The target is a DUF3788 domain-containing protein from Sphaerochaeta.

Target sequence: MWHLMFSEDQAPSLNQMSEFVGSERKRWDHLNEYLQGTYHVTPSIEYSSCSAQPGWNVKYRKGGKSLCTLYPLKDSFIALVVVGPKNDEQVAFEMEAGLFSSSVSNTFAKAKPMSMGRWLMIEAVDDDVLEDIKHLISIRLAS

Starting nanobody, numbered sequentially along the chain: EVQLVESGGGVVQPGGSLRLSCVASRIDVSLKTMAWYRQTPGNQRDWLATIIRNGKSAYADSVKGRFTVSRDNAKNTVYLQMNSLRPEDTALYYCRDTTFDYWGQGTLVTVSS

The predicted pose of the binder on its target:
């Protein structure tokens, strides 16, 4: 369990997180490098005691806005991306038009729209999903 | 400030072809969702085609198979290739940056014999 490997007072490095992500290490490394290079942001390694996603995670912010949160899993990872209320109609349209993978479209449909947006927990299972994550982040930044 | 400038409209006979261009300034079309719309007098703008960041595209049923959206990132330009044109394609055509909700001024296409 990731949260058992590093206690709240013992933050991991990005490389230690990448090692735990295991078989998805290339996608994890690529997404982290992409965000840093494309948006000129630095990762914030933060601890969560939340029972759903406990332990250390990576948060990226720009202009006071959260772009995403990355949760390491054994041989996988989850990207949390928020679809803001002013972008919801655009994203819903693109989902209906078939511009996202079916797994991401299903995640969007199941996420309840809240006053601050839809919170999409997306497991990075392949390159198409990774591209969908990048696209959602670009929409998030524009809002 | 962001500007989208459409061009390539004109008069064409039924069955003919046109390629519309949308040149953008102050935004990077390669990072945006870009779309084409058209409008006839007295009606709302109708969606035609969308191209997203990774190059995927989608089309309204009325134009699918006849129209193709594409872009040239080096020229910061989005295109609409229109083939097999019909009189009902006569309209003012708009380029849109859907993410920021910017619109061009439009370019007129007239399809008549």
């Amino acid at each position: 369990m990731w949260h058992l490997m590093f206690s709240e007072d013992q933050a991991p490095s990005l490389n230690q997180m990448s090692e735990f992500v295991g078989s998805e290490r290339k996608r994890w490394d690529h997404l982290n490098e992409y965000l840093q290079g494309t948006y000129h942001v630095t990762p914030s390694i933060e601890y969560s005691s939340c029972s759903a996603q406990p332990g250390w995670n990576v948060k990226y912010r720009k202009g006071g806005k959260s772009l995403c949160t990355l949760y390491p899993l054994k041989d996988s990872f989850i990207a949390l991306v928020v679809v803001g209320p002013k972008n919801d109609e655009q994203v819903a349209f693109e989902m209906e038009a078939g511009l996202f993978s079916s797994s991401v479209s299903n995640t969007f449909a199941k996420a309840k729209p809240m006053s601050m947006g839809r919170w999409l927990m997306i497991e990075a299972v392949d390159d198409d999903v990774l591209e969908d994550i990048k696209h959602l982040i670009s929409i998030r930044l524009a809002s | 400030e962001v500007q989208l400038v459409e061009s390539g409209g004109g008069v064409v006979q039924p069955g003919g072809s046109l390629r519309l261009s949308c040149v953008a300034s102050r935004i990077d079309v390669s990072l945006k969702t870009m779309a084409w719309y058209r409008q006839t007098p007295g009606n709302q703008r109708d969606w035609l085609a969308t191209i997203i960041r990774n190059g995927k595209s989608a089309y309204a049923d009325s134009v699918k198979g006849r129209f193709t959206v594409s872009r040239d990132n080096a020229k910061n330009t989005v295109y609409l290739q229109m083939n097999s044109l019909r009189p009902e394609d006569t309209a003012l055509y708009y380029c849109r940056d859907t993410t920021f909700d910017y619109w061009g001024q439009g370019t007129l296409v007239t399809v008549s014999s």

All structures and binding effects here, however believable, are computed predictions and have not been measured.

The first mutant, I52F in the binder's CDR2, is predicted to weaken binding greatly. In the template, I52 lies against the target's L99 and H135, whereas the mutant cannot be placed reliably on the target. A rigid aromatic ring may be too bulky for the space between those residues.

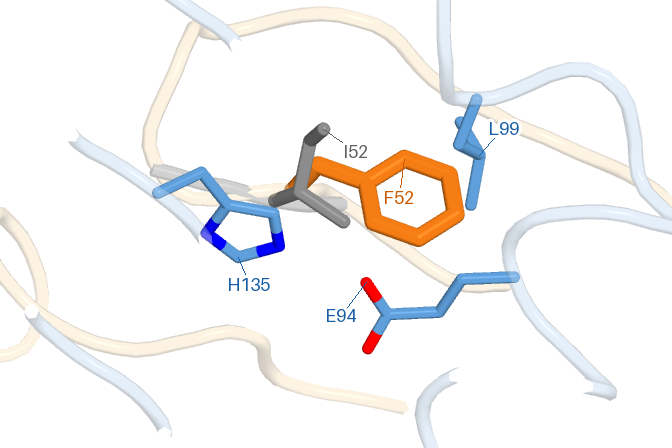
I52F laid onto the template's pose near target E94, L99 and H135, with the old side chain gray, the new one orange and target residues blue. In every panel, a dashed line is a polar contact in that particular model; the text goes by what most predictions agree on, which may be fewer bonds.

N54L, also in CDR2, is predicted to weaken binding. The asparagine only grazes target E131, and leucine makes fuller contact, while binder A58 reaches target A97. However, binder R53 loses its salt bridge to E131, and binder T98 leaves target Q90. A nonpolar group is probably a poor partner for the glutamate.

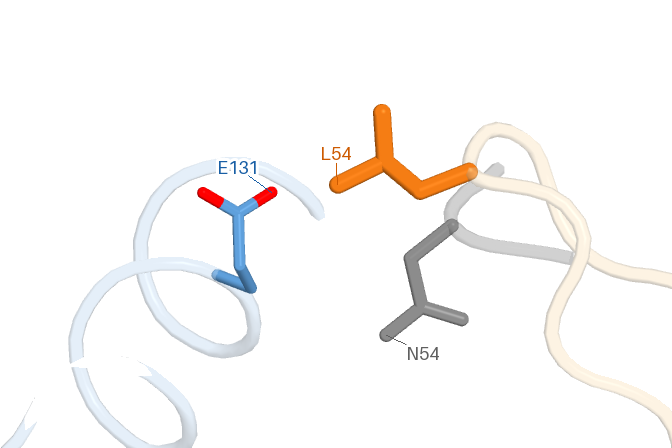
N54L beside target E131.

Together, T33S in CDR1 and T98N in CDR3 are predicted to strengthen binding. Binder T33 hydrogen-bonds to target Q90 and E94, and the smaller serine keeps only the bond to E94. Binder residue 98 rests against Q90 before and after. These contacts do not explain the gain, and neither mutation can be credited alone. Both are carried into the template.

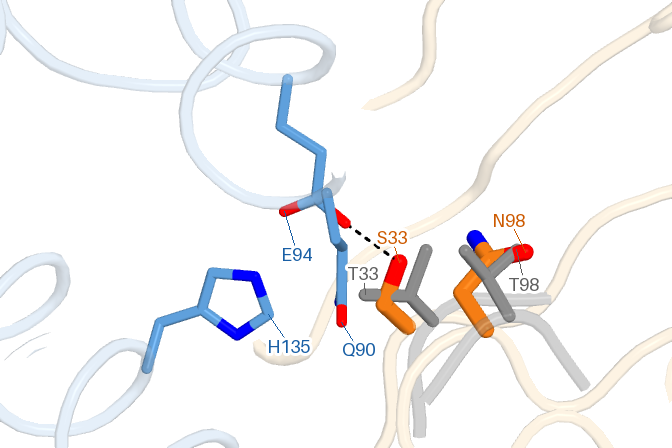
T33S and T98N with target Q90, E94 and H135.

With K56W in CDR2, the prediction is much weaker binding. The template's lysine runs along target L99 and donates a hydrogen bond to the backbone of target G98. The tryptophan mutant has no dependable pose, perhaps because its broad ring cannot follow the path of a slender, flexible chain.

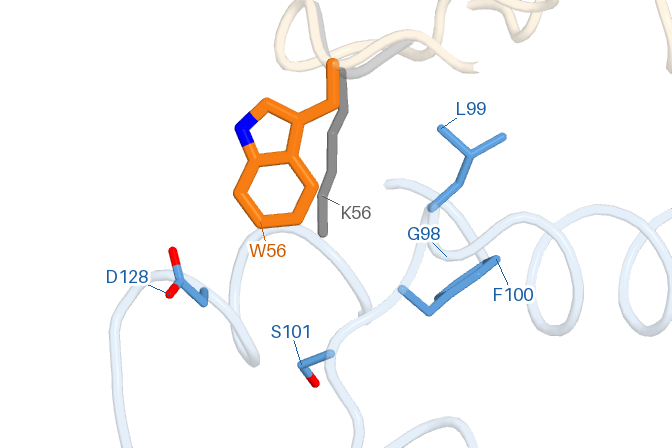
K56W laid onto the template's pose near target G98, L99, F100, S101 and D128.

The CDR2 charge reversal R53E leaves predicted binding about the same. Arginine touches target Y34, K134 and H135 and forms a salt bridge with E131, but it also brings positive charge close to K134. Glutamate gives up both the bridge and that repulsion, stays against H135, and hydrogen-bonds to H135 and S138 on the same target helix. Gains and losses seem to cancel, and the template keeps R53.

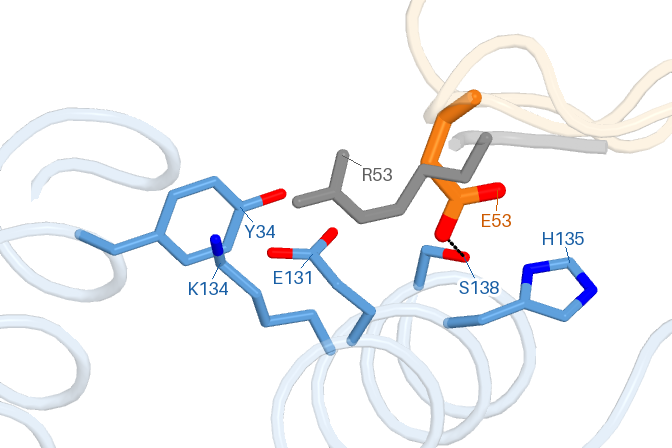
R53E among target Y34, E131, K134, H135 and S138.

K56R makes little difference to predicted binding. Arginine still lies along target L99, and its hydrogen bond goes to the backbone of L99 instead of G98. Both side chains are long, flexible and tipped with a positively charged donor, which probably lets them do the same job. The lysine stays.

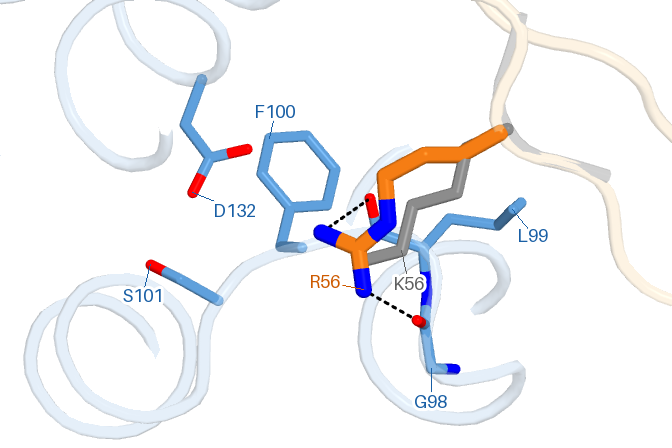
K56R with target G98, L99, F100, S101 and D132.

K56F at the same position is predicted to weaken binding. The binder adopts a different pose, with the ring against target G98 and without the lysine's backbone hydrogen bond or L99 contact. Phenylalanine has no side-chain donor, and its added hydrophobic surface apparently does not compensate.

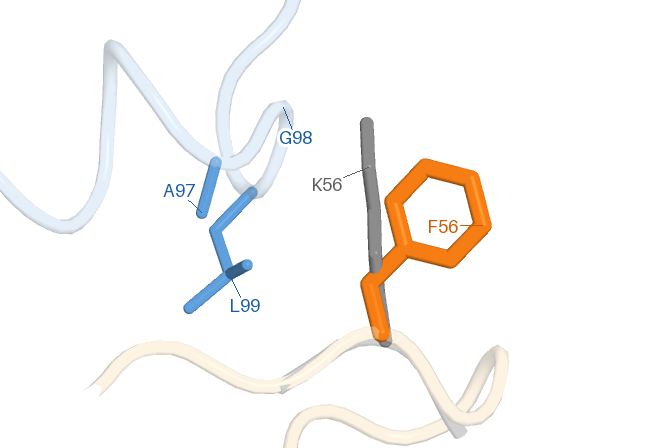
K56F near target A97, G98 and L99, with the old binder laid onto the new pose.

Next door in CDR2, S57A leaves predicted binding essentially unchanged. Serine and alanine each just brush target L99, so the hydroxyl seems to contribute little to the interface. The mutation is not kept.

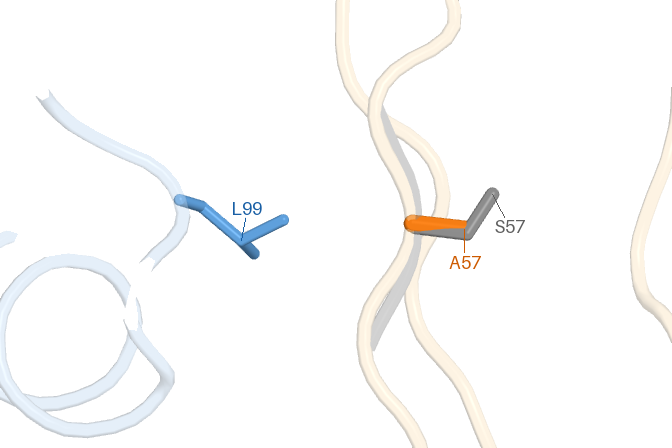
S57A beside target L99.

Weaker binding is predicted for K56Y. As with phenylalanine, the pose changes and the ring settles on target G98, giving up the lysine's contacts. Tyrosine's hydroxyl could donate a hydrogen bond but does not restore the lost one, suggesting that shape and flexibility matter here along with a donor.

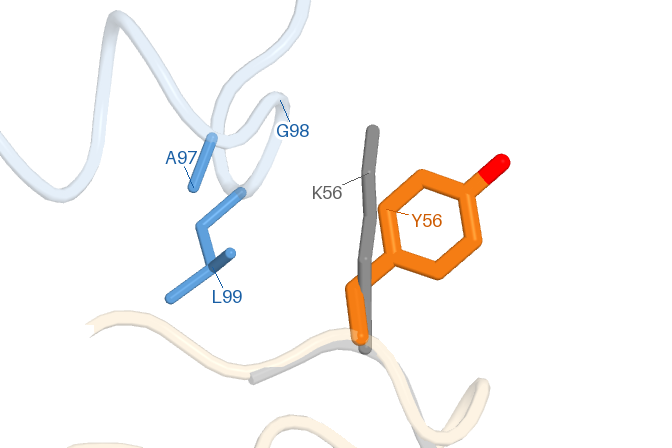
K56Y near target A97, G98 and L99, with the old binder laid onto the new pose.

Combining L31S in CDR1 with I52F is predicted to weaken binding severely. In the template, binder L31 leans on target T38 and its backbone hydrogen-bonds to target S138, while binder I52 meets L99 and H135. No trustworthy pose emerges for the mutant. I52F alone had the same effect on the earlier template, so we learn little about L31S except that it offers no rescue.

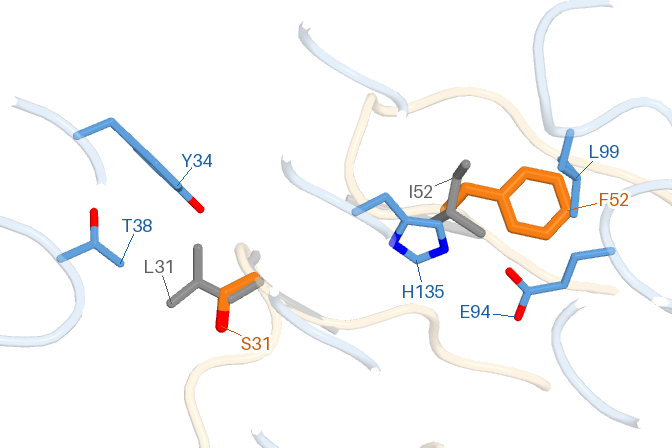
L31S and I52F laid onto the template's pose near target Y34, T38, E94, L99 and H135.

R53I is predicted to strengthen binding. Isoleucine gives up the arginine's salt bridge to target E131 and its contact with Y34, and nestles against K134, H135 and S138. It also removes the positive charge near K134. Glutamate removed that charge without a net gain, so the benefit probably owes something to a compact nonpolar side chain fitting the helix surface. I53 joins the template.

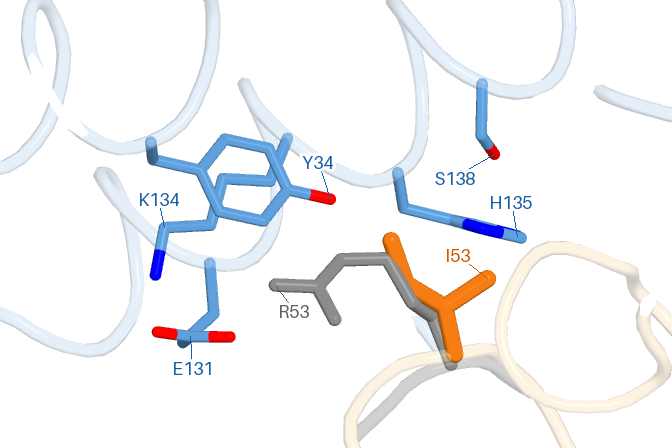
R53I among target Y34, E131, K134, H135 and S138.

For T99N in CDR3, the prediction is stronger binding. Threonine hydrogen-bonds to target Q90 and touches A142. Asparagine keeps the Q90 bond, adds one to the backbone of target S138, and trades the A142 contact for I139. An amide reaches farther than threonine's hydroxyl and has separate donor and acceptor groups, which likely lets it link these helical stretches of the target. The template now carries N99.

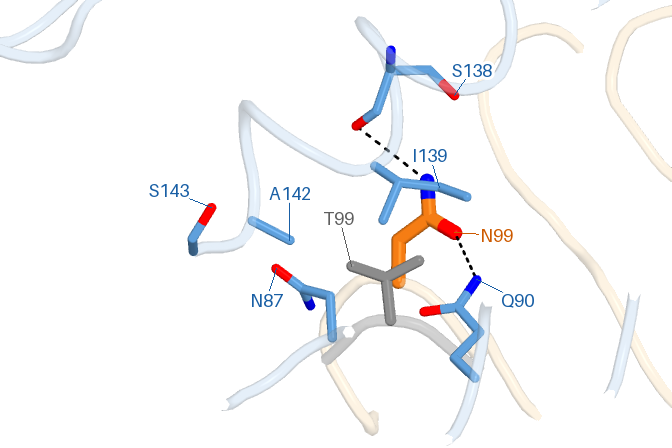
T99N with target N87, Q90, S138, I139, A142 and S143.

The double mutant S33I with N99Y is predicted to weaken binding sharply. Binder residue 33 loses its hydrogen bond to target E94 and touches H135 instead. The tyrosine spreads over target N87, Q90, V91, E94 and I139, hydrogen-bonding to E94 and the backbone of Q90 and V91. The asparagine's bond to the S138 backbone disappears, and binder N98 comes away from Q90. Broader contact need not mean a better design, although this mutant cannot tell us which mutation is responsible.

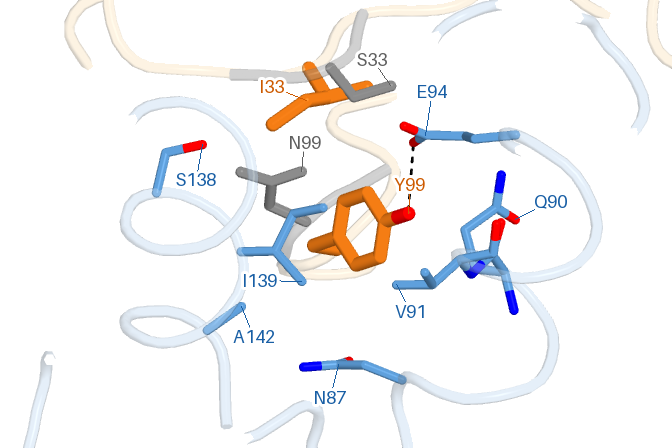
S33I and N99Y with target N87, Q90, V91, E94, S138, I139 and A142.

The conservative mutation I52L is predicted to weaken binding. Leucine touches the same target residues as isoleucine, L99 and H135, so the contacts offer no explanation. The side chains are equal in size but branch at different carbons, and together with I52F this suggests a site sensitive to shape.

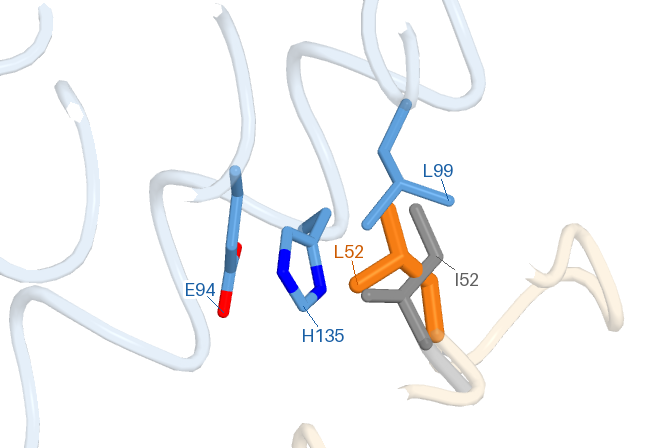
I52L near target E94, L99 and H135.

Much weaker binding is predicted when I53S is paired with F100T in the binder's CDR3. Serine swaps isoleucine's nonpolar contact with target H135 for hydrogen bonds to H135 and S138, and threonine hardly reaches target A142, where phenylalanine rested. Binder S33 gains a hydrogen bond to target Q90, binder N54 gains one to the E131 backbone, and binder K56 forms a salt bridge with target D132. Meanwhile, binder N99 loses its hold on Q90, S138 and I139. The new polar contacts apparently cannot make up for these losses, which cannot be assigned to either mutation alone.

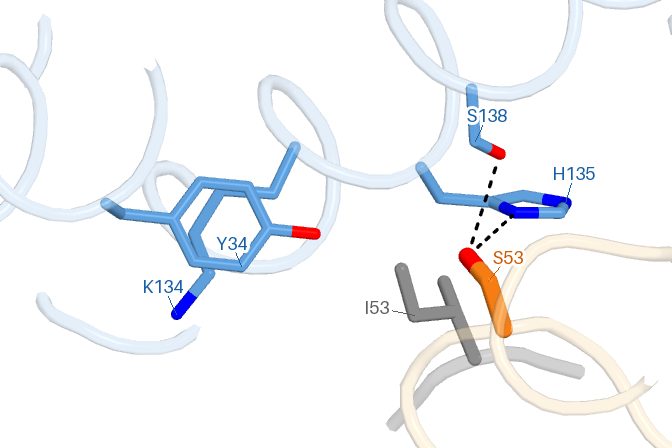
I53S with target Y34, K134, H135 and S138.

On its own, S33I is predicted to weaken binding greatly. The hydrogen bond to target E94 is lost, isoleucine meets H135, and the pose changes. Serine and threonine both offer E94 a hydroxyl, so a larger side chain without one probably leaves that carboxylate poorly satisfied. S33I could thus account for the loss seen alongside N99Y, leaving the tyrosine's own effect unknown.

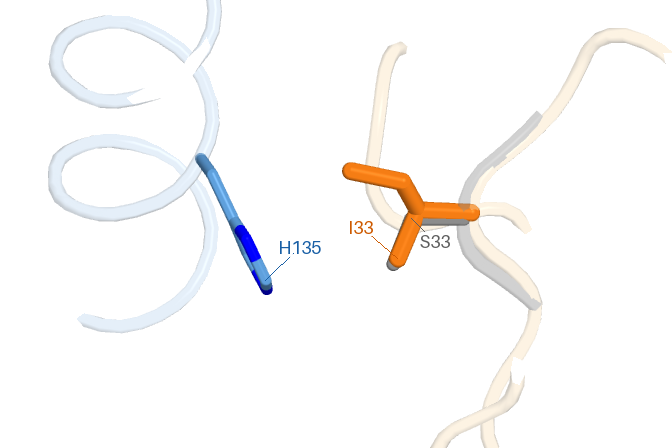
S33I near target H135, with the old binder laid onto the new pose.

The best design overall carries T33S, R53I, T98N and T99N. Its interface is modelled with confidence, and it is predicted to bind much more strongly than the starting nanobody.

Final sequence: EVQLVESGGGVVQPGGSLRLSCVASRIDVSLKSMAWYRQTPGNQRDWLATIIINGKSAYADSVKGRFTVSRDNAKNTVYLQMNSLRPEDTALYYCRDNNFDYWGQGTLVTVSS

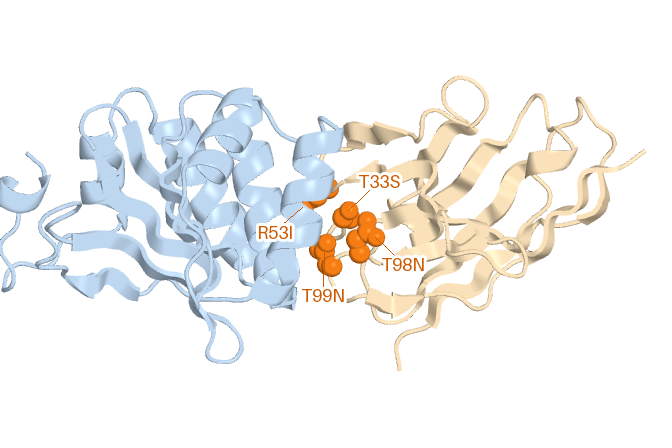
The final complex, with the target pale blue, the binder pale orange and the side chains that differ from the start as orange spheres.

For this target, the predictions favor small polar side chains facing the helix that bears Q90 and E94. Binder position 33 suits a hydroxyl for E94, and binder position 99 suits an asparagine linking Q90 to the S138 backbone. Binder N98 also meets Q90, though its benefit is not separated from that of S33.

Around target L99 and H135, they favor compact hydrophobic side chains, with isoleucine at binder positions 52 and 53. Position 56 suits a flexible donor, lysine or arginine, while position 57 accepts serine or alanine. Binder L31, W47, T50, A58 and F100 supply further contact with target T38, F93, A97, L99 and A142, but none is tested alone.

The predictions argue against aromatic rings at binder positions 52 and 56, leucine at 52 or 54, and isoleucine at 33. Across these mutants, a good local fit appears to count for more than added bulk or extra polar contacts.